# Mutating a nanobody against a Vibrionaceae DUF2170 protein

The target was a DUF2170 domain-containing protein from Vibrionaceae: MWNAKELAQSLNSEKFQAEAITESSLSVVVKQHAELPIAMVIQDQFMFAEAILSPVADVHNSDLLNRKLLSVTKYLSLSSFAIEKIDDQLCYVILGESSSSSTLENVELELETLARNALEVAELIEDHNQENEGK

Starting nanobody, numbered sequentially along the chain: QVKLEESGGGLVQAGGSLRLSCAASGSTTSLLLMGWFRQAPGKEREFVADILVSGGFTYYADSVKGRFTIYRDNYKNTVYLQMNSLKPEDTAVYYCNAVGSVPMPRYWGQGTQVTVSS

Predicted structure:
């Protein structure tokens, strides 16, 4: 099983920048997507990763966007969505889950996939906002 | 942001039990983890245990596994550390700690003294 320090030191430094925050938590950036920091936590037999996409308040007709996101989440490998309240503001969040005993290769795949899916969803949100401008 | 208030420290004989409490207030909905560190005189602060706020999954330091249990009260933003089978080596100031969502800020309580006499 990983601890946060071991994982942060093991990730490929050409692709990832990582810092252990506690023994059970780390901050990760996929360098190709450096503007999207990822919070990763290790708890029992699980790893959880999350990144913040945008405030709900920045989205036009967010109820419609919510339905679109639910319609596509089945097709986004290794990722899902939630709305979380962060600093008294509702935000869209993209999430990943894995085993705390996953191989390094699988952890790196999950992080890269989360970052790539986040980019794809950011484009979906941007397109949605353009389609719903003025509403 | 987040304020943490510990309570429940005190003096206890070896083999005894004690329960620490940590109440969180402020912008607590952004917290990922709540937990405990401890610092004995002349030593570095060390991790004890934490709990995932949303799911209740846990992580323990090896030195406390099987003796300490961390759990939370969903309604009061309060985390507890049940400490059983206490040893003199557990004597320390115990600090509540929280870690928020990205960019993962850390918050600390003021600490509560636990003293285990032999």

All structures and binding effects here were computed, not measured.

## Trial 1: F57Y/S101H

The short version for F57Y/S101H: better predicted binding, so it became the incumbent. In CDR2, Y57 touched the same target residues as phenylalanine had. In CDR3, H101 kept serine's hydrogen bond to target E50 and added packing against E50, I52 and I86. That extra surface plausibly helped, though neither mutation was tested alone.

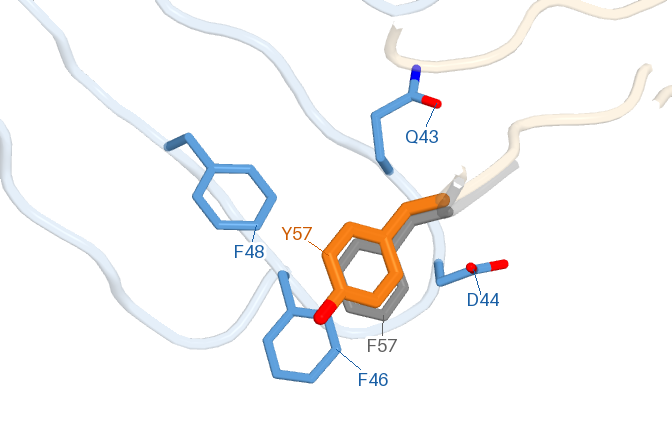
F57Y beside target Q43, D44, F46 and F48, with the old side chain gray, the new one orange and the target's residues blue. Dashes in these pictures mark polar contacts in a single prediction; some don't hold up in repeat predictions, and the text doesn't count them.

## Trial 2: D50Q/Y59D/R106K

The D50Q/Y59D/R106K variant showed far poorer predicted binding, with no reliable bound model. In the incumbent's CDR2, D50 hydrogen-bonded to target S24 and Q43, while Y59 lay against target E23, S24 and I42. Replacing that ring with an acid near E23 may have hurt.

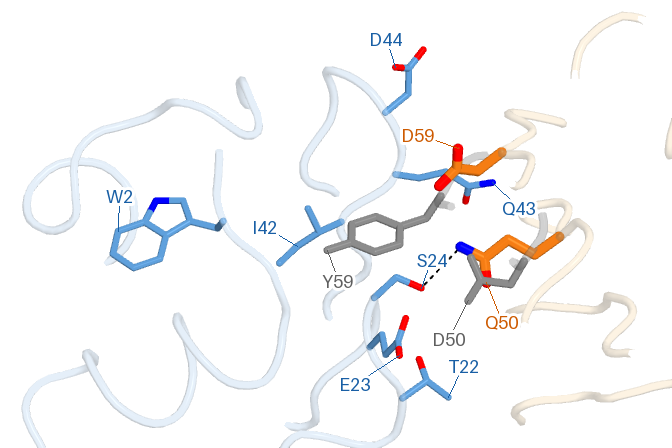
Y59D and D50Q with target E23, S24, I42 and Q43.

## Trial 3: T58I/Y59G

The computed verdict on T58I/Y59G was strongly destabilizing for binding, and its placement was uncertain. Isoleucine lacked the hydroxyl that linked T58 to target D44, and glycine removed the Y59 ring. Either loss could have mattered.

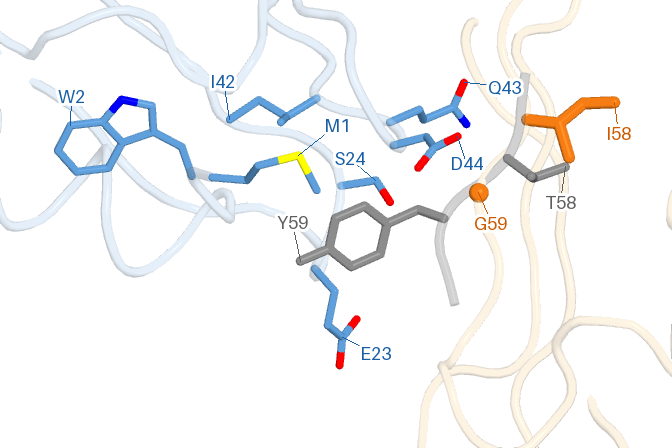
Y59G and T58I with target E23, S24, I42 and D44.

## Trial 4: S30G/R106Q

In short, S30G/R106Q was predicted to bind better, and both mutations were kept. CDR3's Q106 held target I21 as arginine had, by packing and a hydrogen bond to its backbone. In CDR1, G30 gave up serine's bond to target D87, while binder T29 gained one to the D87 backbone. Glycine may have let the loops settle together.

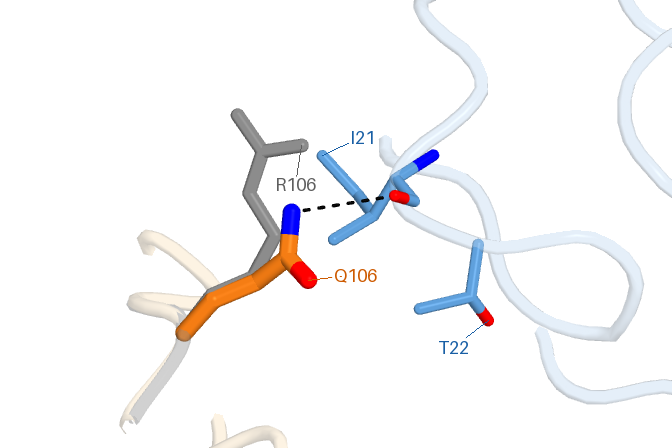
R106Q beside target I21 and T22.

## Trial 5: T29S/Y57F

The T29S/Y57F variant showed essentially unchanged predicted binding, so the incumbent stayed. S29 still bonded to the backbone of target D87 and D88, and F57 kept tyrosine's contacts. Threonine's methyl and tyrosine's hydroxyl both looked dispensable.

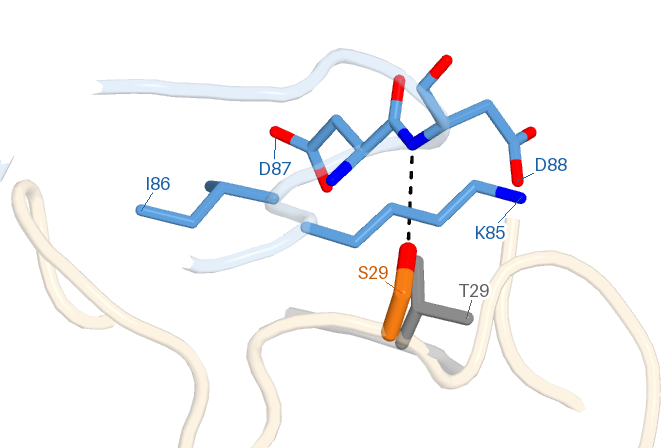
T29S beside target K85, I86, D87 and D88.

## Trial 6: G30L/H101I

For G30L/H101I, the modelled verdict was a large loss of binding. I101 preserved histidine's packing but could not hydrogen-bond to target E50, perhaps leaving that acid poorly partnered. L30 pressed against target E84, K85 and I86, and binder T29 lost its bond to the target's D88 backbone.

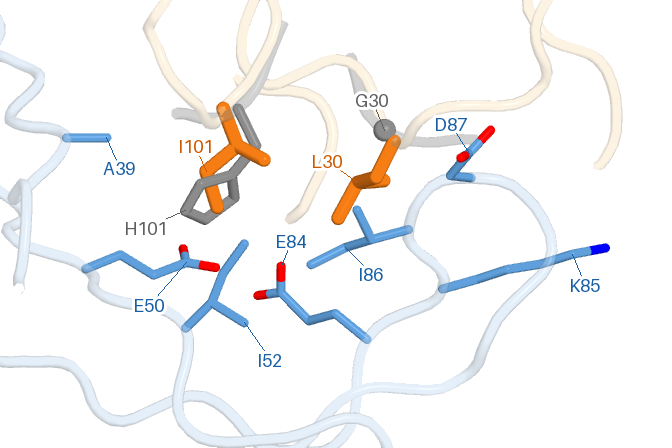
H101I and G30L with target E50, I52, E84, K85 and I86.

## Trial 7: G30S/Y57F/G100R

The upshot for G30S/Y57F/G100R: much worse expected binding. CDR3's G100 had made no steady contact, whereas R100 formed a salt bridge with target D87. S30 also bonded to D87, but binder T29 lost its hold on that residue's backbone, and F57 kept the same partners. Removing the glycines may have cost more than the new bonds returned.

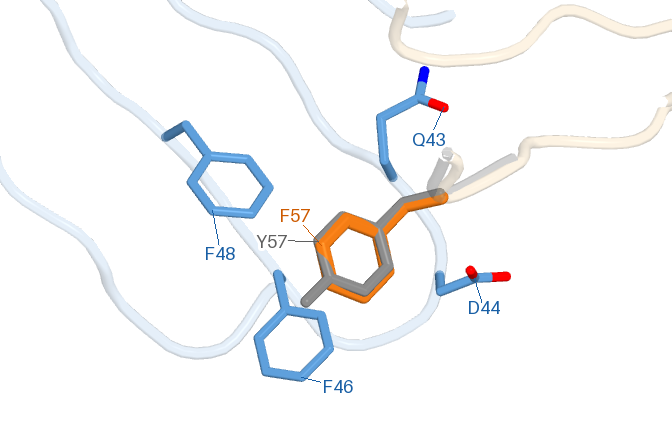
Y57F beside target Q43, D44, F46 and F48.

## Trial 8: H101R/V102I/P103G

The H101R/V102I/P103G variant showed about the same computed binding and was not kept. R101 formed salt bridges with target E50 and E84, while I102 left valine's patch (target P37, I38, A39 and I52) for I86. Position 103 made no steady contact either way. Better charge pairing may have offset lost packing.

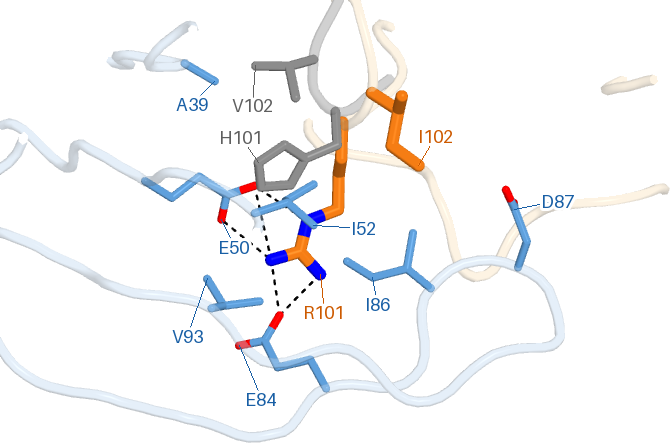
H101R and V102I with target E50, I52, E84 and I86.

## Trial 9: L52M/V53A/V102I

The predicted verdict on L52M/V53A/V102I was stabilizing for binding, making it the incumbent. CDR2's M52 retained leucine's contacts with target Q43 and F48 and also reached V41, plausibly through its longer, flexible side chain. Position 53 still had no steady partner. With binder P103 present, I102 stayed on valine's patch. The gain could not be assigned to one mutation.

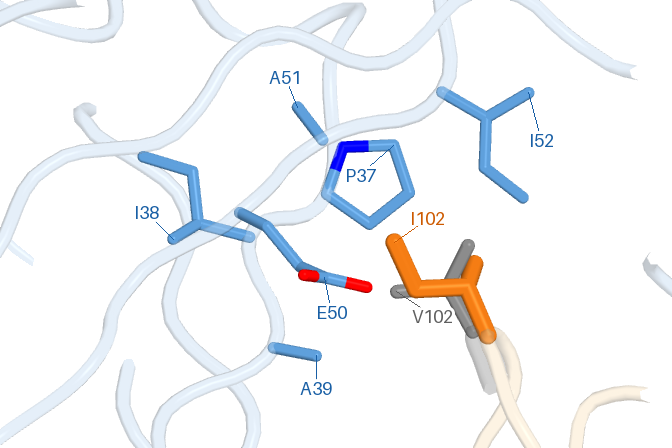
V102I beside target P37, I38, A39 and I52.

## Trial 10: S27R/Y57P

The short answer on S27R/Y57P: worse predicted binding. CDR1 position 27 only grazed target D87 before and after. P57 lost contact with target D44, and binder M52 and T58 lost backbone bonds to target Q43 and D44, respectively. Proline probably distorted this stretch of CDR2.

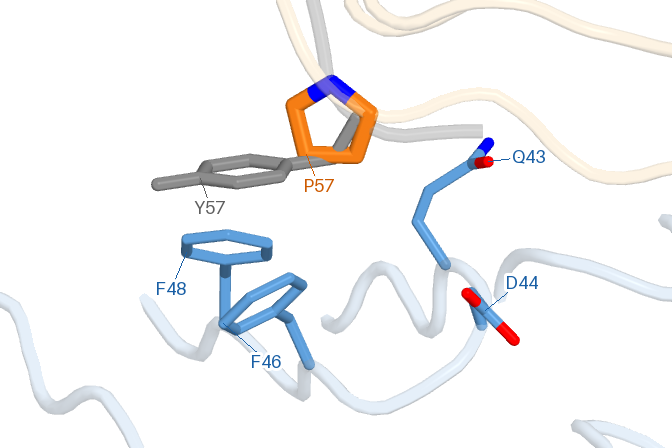
Y57P beside target Q43, D44, F46 and F48.

## Trial 11: S27N/D50Y

The S27N/D50Y variant showed far weaker modelled binding. N27 remained peripheral, while Y50 traded aspartate's hydrogen bonds to target S24 and Q43 for contact with T22. Binder framework residue F37 lost its own contact with T22, suggesting that the new ring crowded a small polar site.

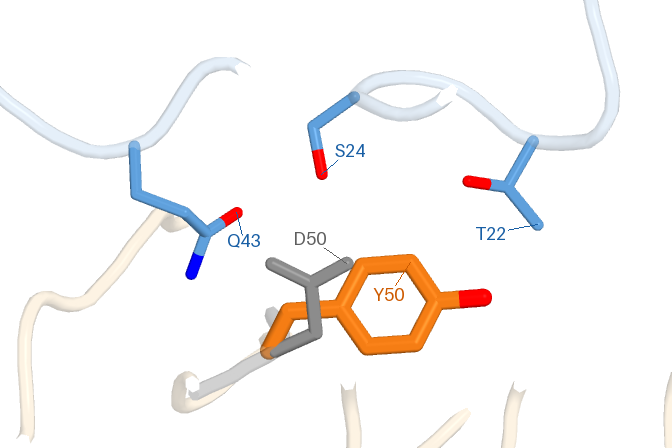
D50Y beside target T22, S24 and Q43.

## Trial 12: G30D/L33N/M52W

The computed call on G30D/L33N/M52W was strongly destabilizing for binding. Where glycine had bonded to the backbone of target K85, D30 put a negative charge beside target D87, and binder T29 lost its bonds to that loop's backbone. CDR1's N33 bonded to target Q43, but both it and W52 lost contact with target V41. Repulsion and poorer hydrophobic packing probably combined.

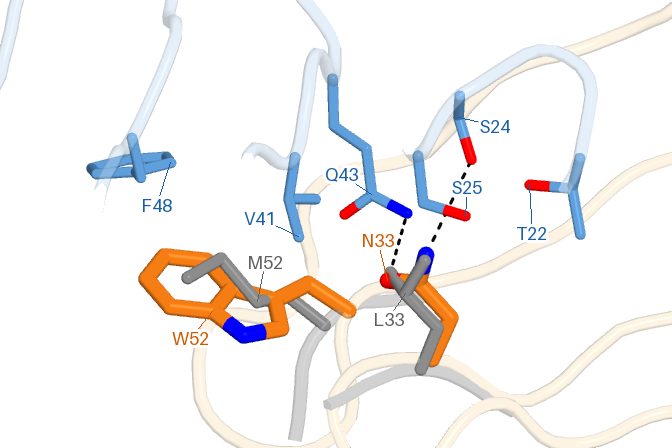
L33N and M52W with target V41, Q43 and F48.

## Trial 13: D50T/M52F/Y57L

Briefly, D50T/M52F/Y57L was expected to bind much worse. T50 kept aspartate's partners and F52 kept methionine's packing, but the backbone bond to target Q43 passed from position 52 to L57, which covered fewer residues than tyrosine. Binder T58 lost bonds to target Q43 and D44, suggesting that CDR2 had slipped.

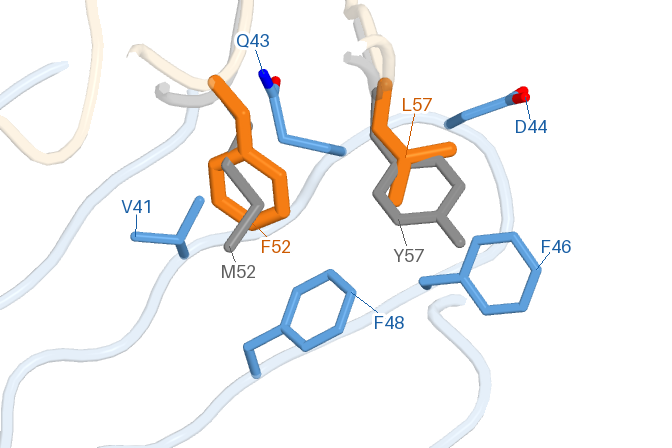
Y57L and M52F with target V41, Q43, D44, F46 and F48.

## Trial 14: Y59L/V99Y

The Y59L/V99Y variant showed much poorer predicted binding and could not be placed reliably. Y59 had covered target N3, E23, S24 and I42, and CDR3's V99 had touched target I21. Leucine may have been a poor substitute for the ring, or Y99 too bulky, but no contacts could settle it.

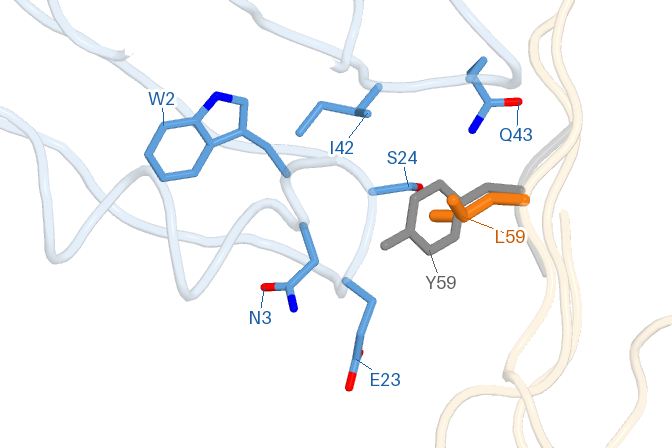
Y59L laid onto the incumbent's pose, near target N3, E23, S24 and I42.

## Trial 15: T29M/L33Q/I102P

For T29M/L33Q/I102P, the verdict was a large predicted loss of binding. M29 still touched target K85 but lost threonine's bonds to D87 and D88. Q33 left target V41 and Q43 to bond with T22, S24 and S25, and P102 no longer reached target P37 or I38. Each change could have contributed.

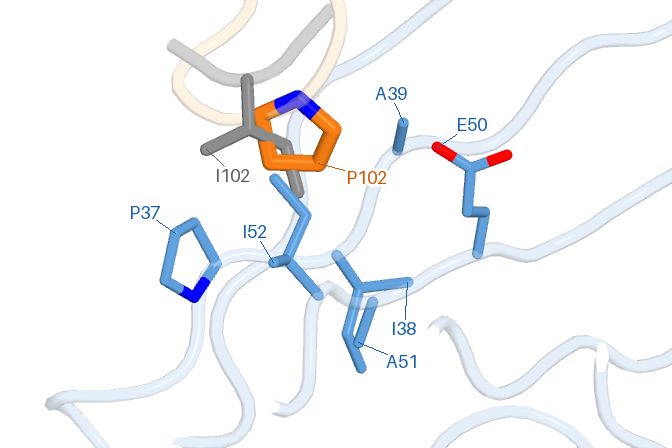
I102P beside target P37, I38, A39 and I52.

## Trial 16: T29S/D50T

The short version for T29S/D50T: worse modelled binding. S29 kept bonds to the backbone of target D87 and D88, and T50 still bonded to target S24 and Q43. However, binder M52 and T58 lost their backbone bonds to Q43. Since T29S was tolerated in trial 5, D50T was the likelier cause.

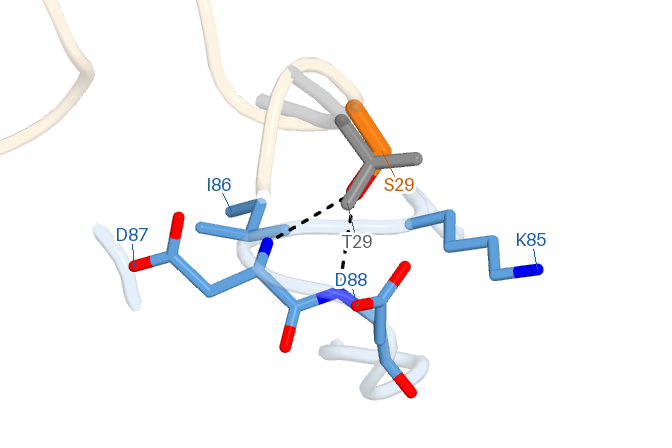
T29S with target K85, I86, D87 and D88.

## Trial 17: S27R/L32Y/Y57I

The S27R/L32Y/Y57I variant showed far weaker computed binding. Previously marginal CDR1 positions gained contacts, R27 with target D87 and Y32 with target A39, V41 and E50. But I57 lost target D44 and F48, and binder M52 and T58 again lost backbone bonds, which apparently outweighed the additions.

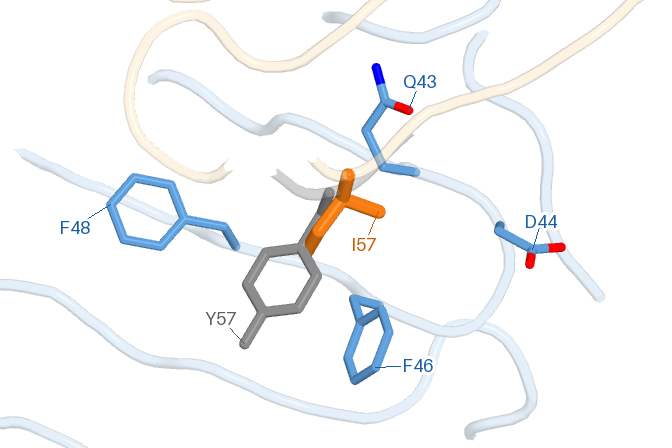
Y57I beside target Q43, D44, F46 and F48.

## Trial 18: M52N/Y59Q/H101W

The modelled verdict on M52N/Y59Q/H101W was strongly destabilizing for binding. N52 lost methionine's packing and merely brushed target Q43, while Q59 exchanged tyrosine's broad contact for a bond to the target's D44 backbone. W101 reached target V93 but lost histidine's bonds to E50 and E84. The added bulk seemingly could not repay these losses.

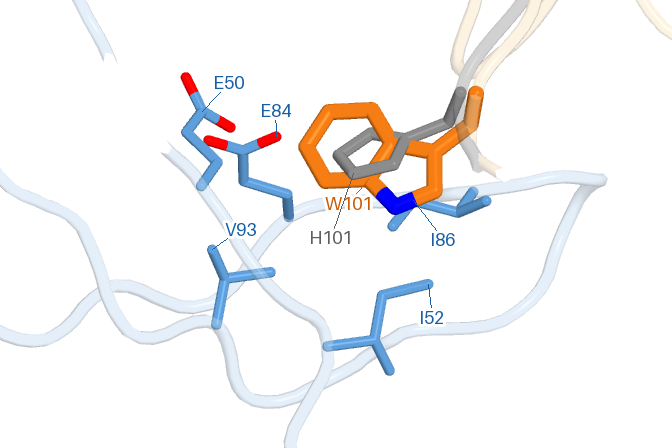
H101W beside target E50, I52, E84, I86 and V93.

## What the predictions favored

The best design carried S30G/L52M/V53A/F57Y/S101H/V102I/R106Q, from trials 1, 4 and 9. Its interface was modelled confidently, and it was predicted to bind far better than the start.

Final sequence: QVKLEESGGGLVQAGGSLRLSCAASGSTTGLLLMGWFRQAPGKEREFVADIMASGGYTYYADSVKGRFTIYRDNYKNTVYLQMNSLKPEDTAVYYCNAVGHIPMPQYWGQGTQVTVSS

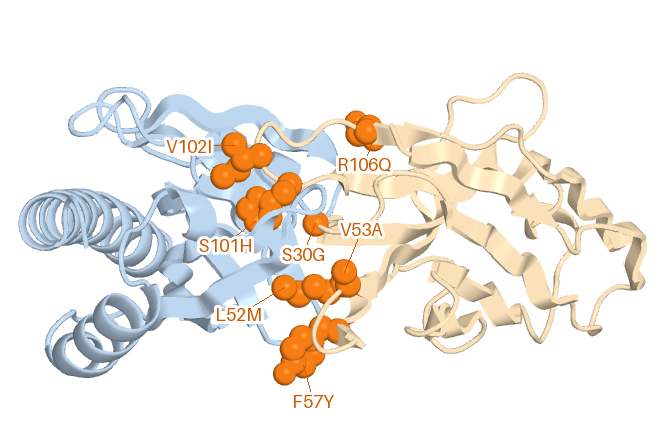
The final complex, with the target pale blue, the binder pale orange and the mutated side chains as orange spheres.

The predictions favored a CDR2 whose backbone stayed bonded to target Q43 and D44. That went with binder D50 and T58 as compact polar partners, a flexible hydrophobe at 52, an aromatic ring at 57 and tyrosine at 59.

In CDR3, they favored a hydrogen-bond donor or positive charge at 101 facing target E50 and E84, and a branched hydrophobe at 102. Binder V99, M104 and Q106 gathered around target I21. In CDR1, they favored a small hydroxyl side chain at 29 and glycine at 30 beside target K85 to D88, with leucine at 33 against target V41.

The changes to avoid, all judged in combinations, were replacing D50 or Y59, removing the aromatic ring at 57, making 33 polar, putting bulk or negative charge at 30, and placing a large hydrophobe at 101. New contacts generally did not improve predicted binding when existing backbone hydrogen bonds were lost.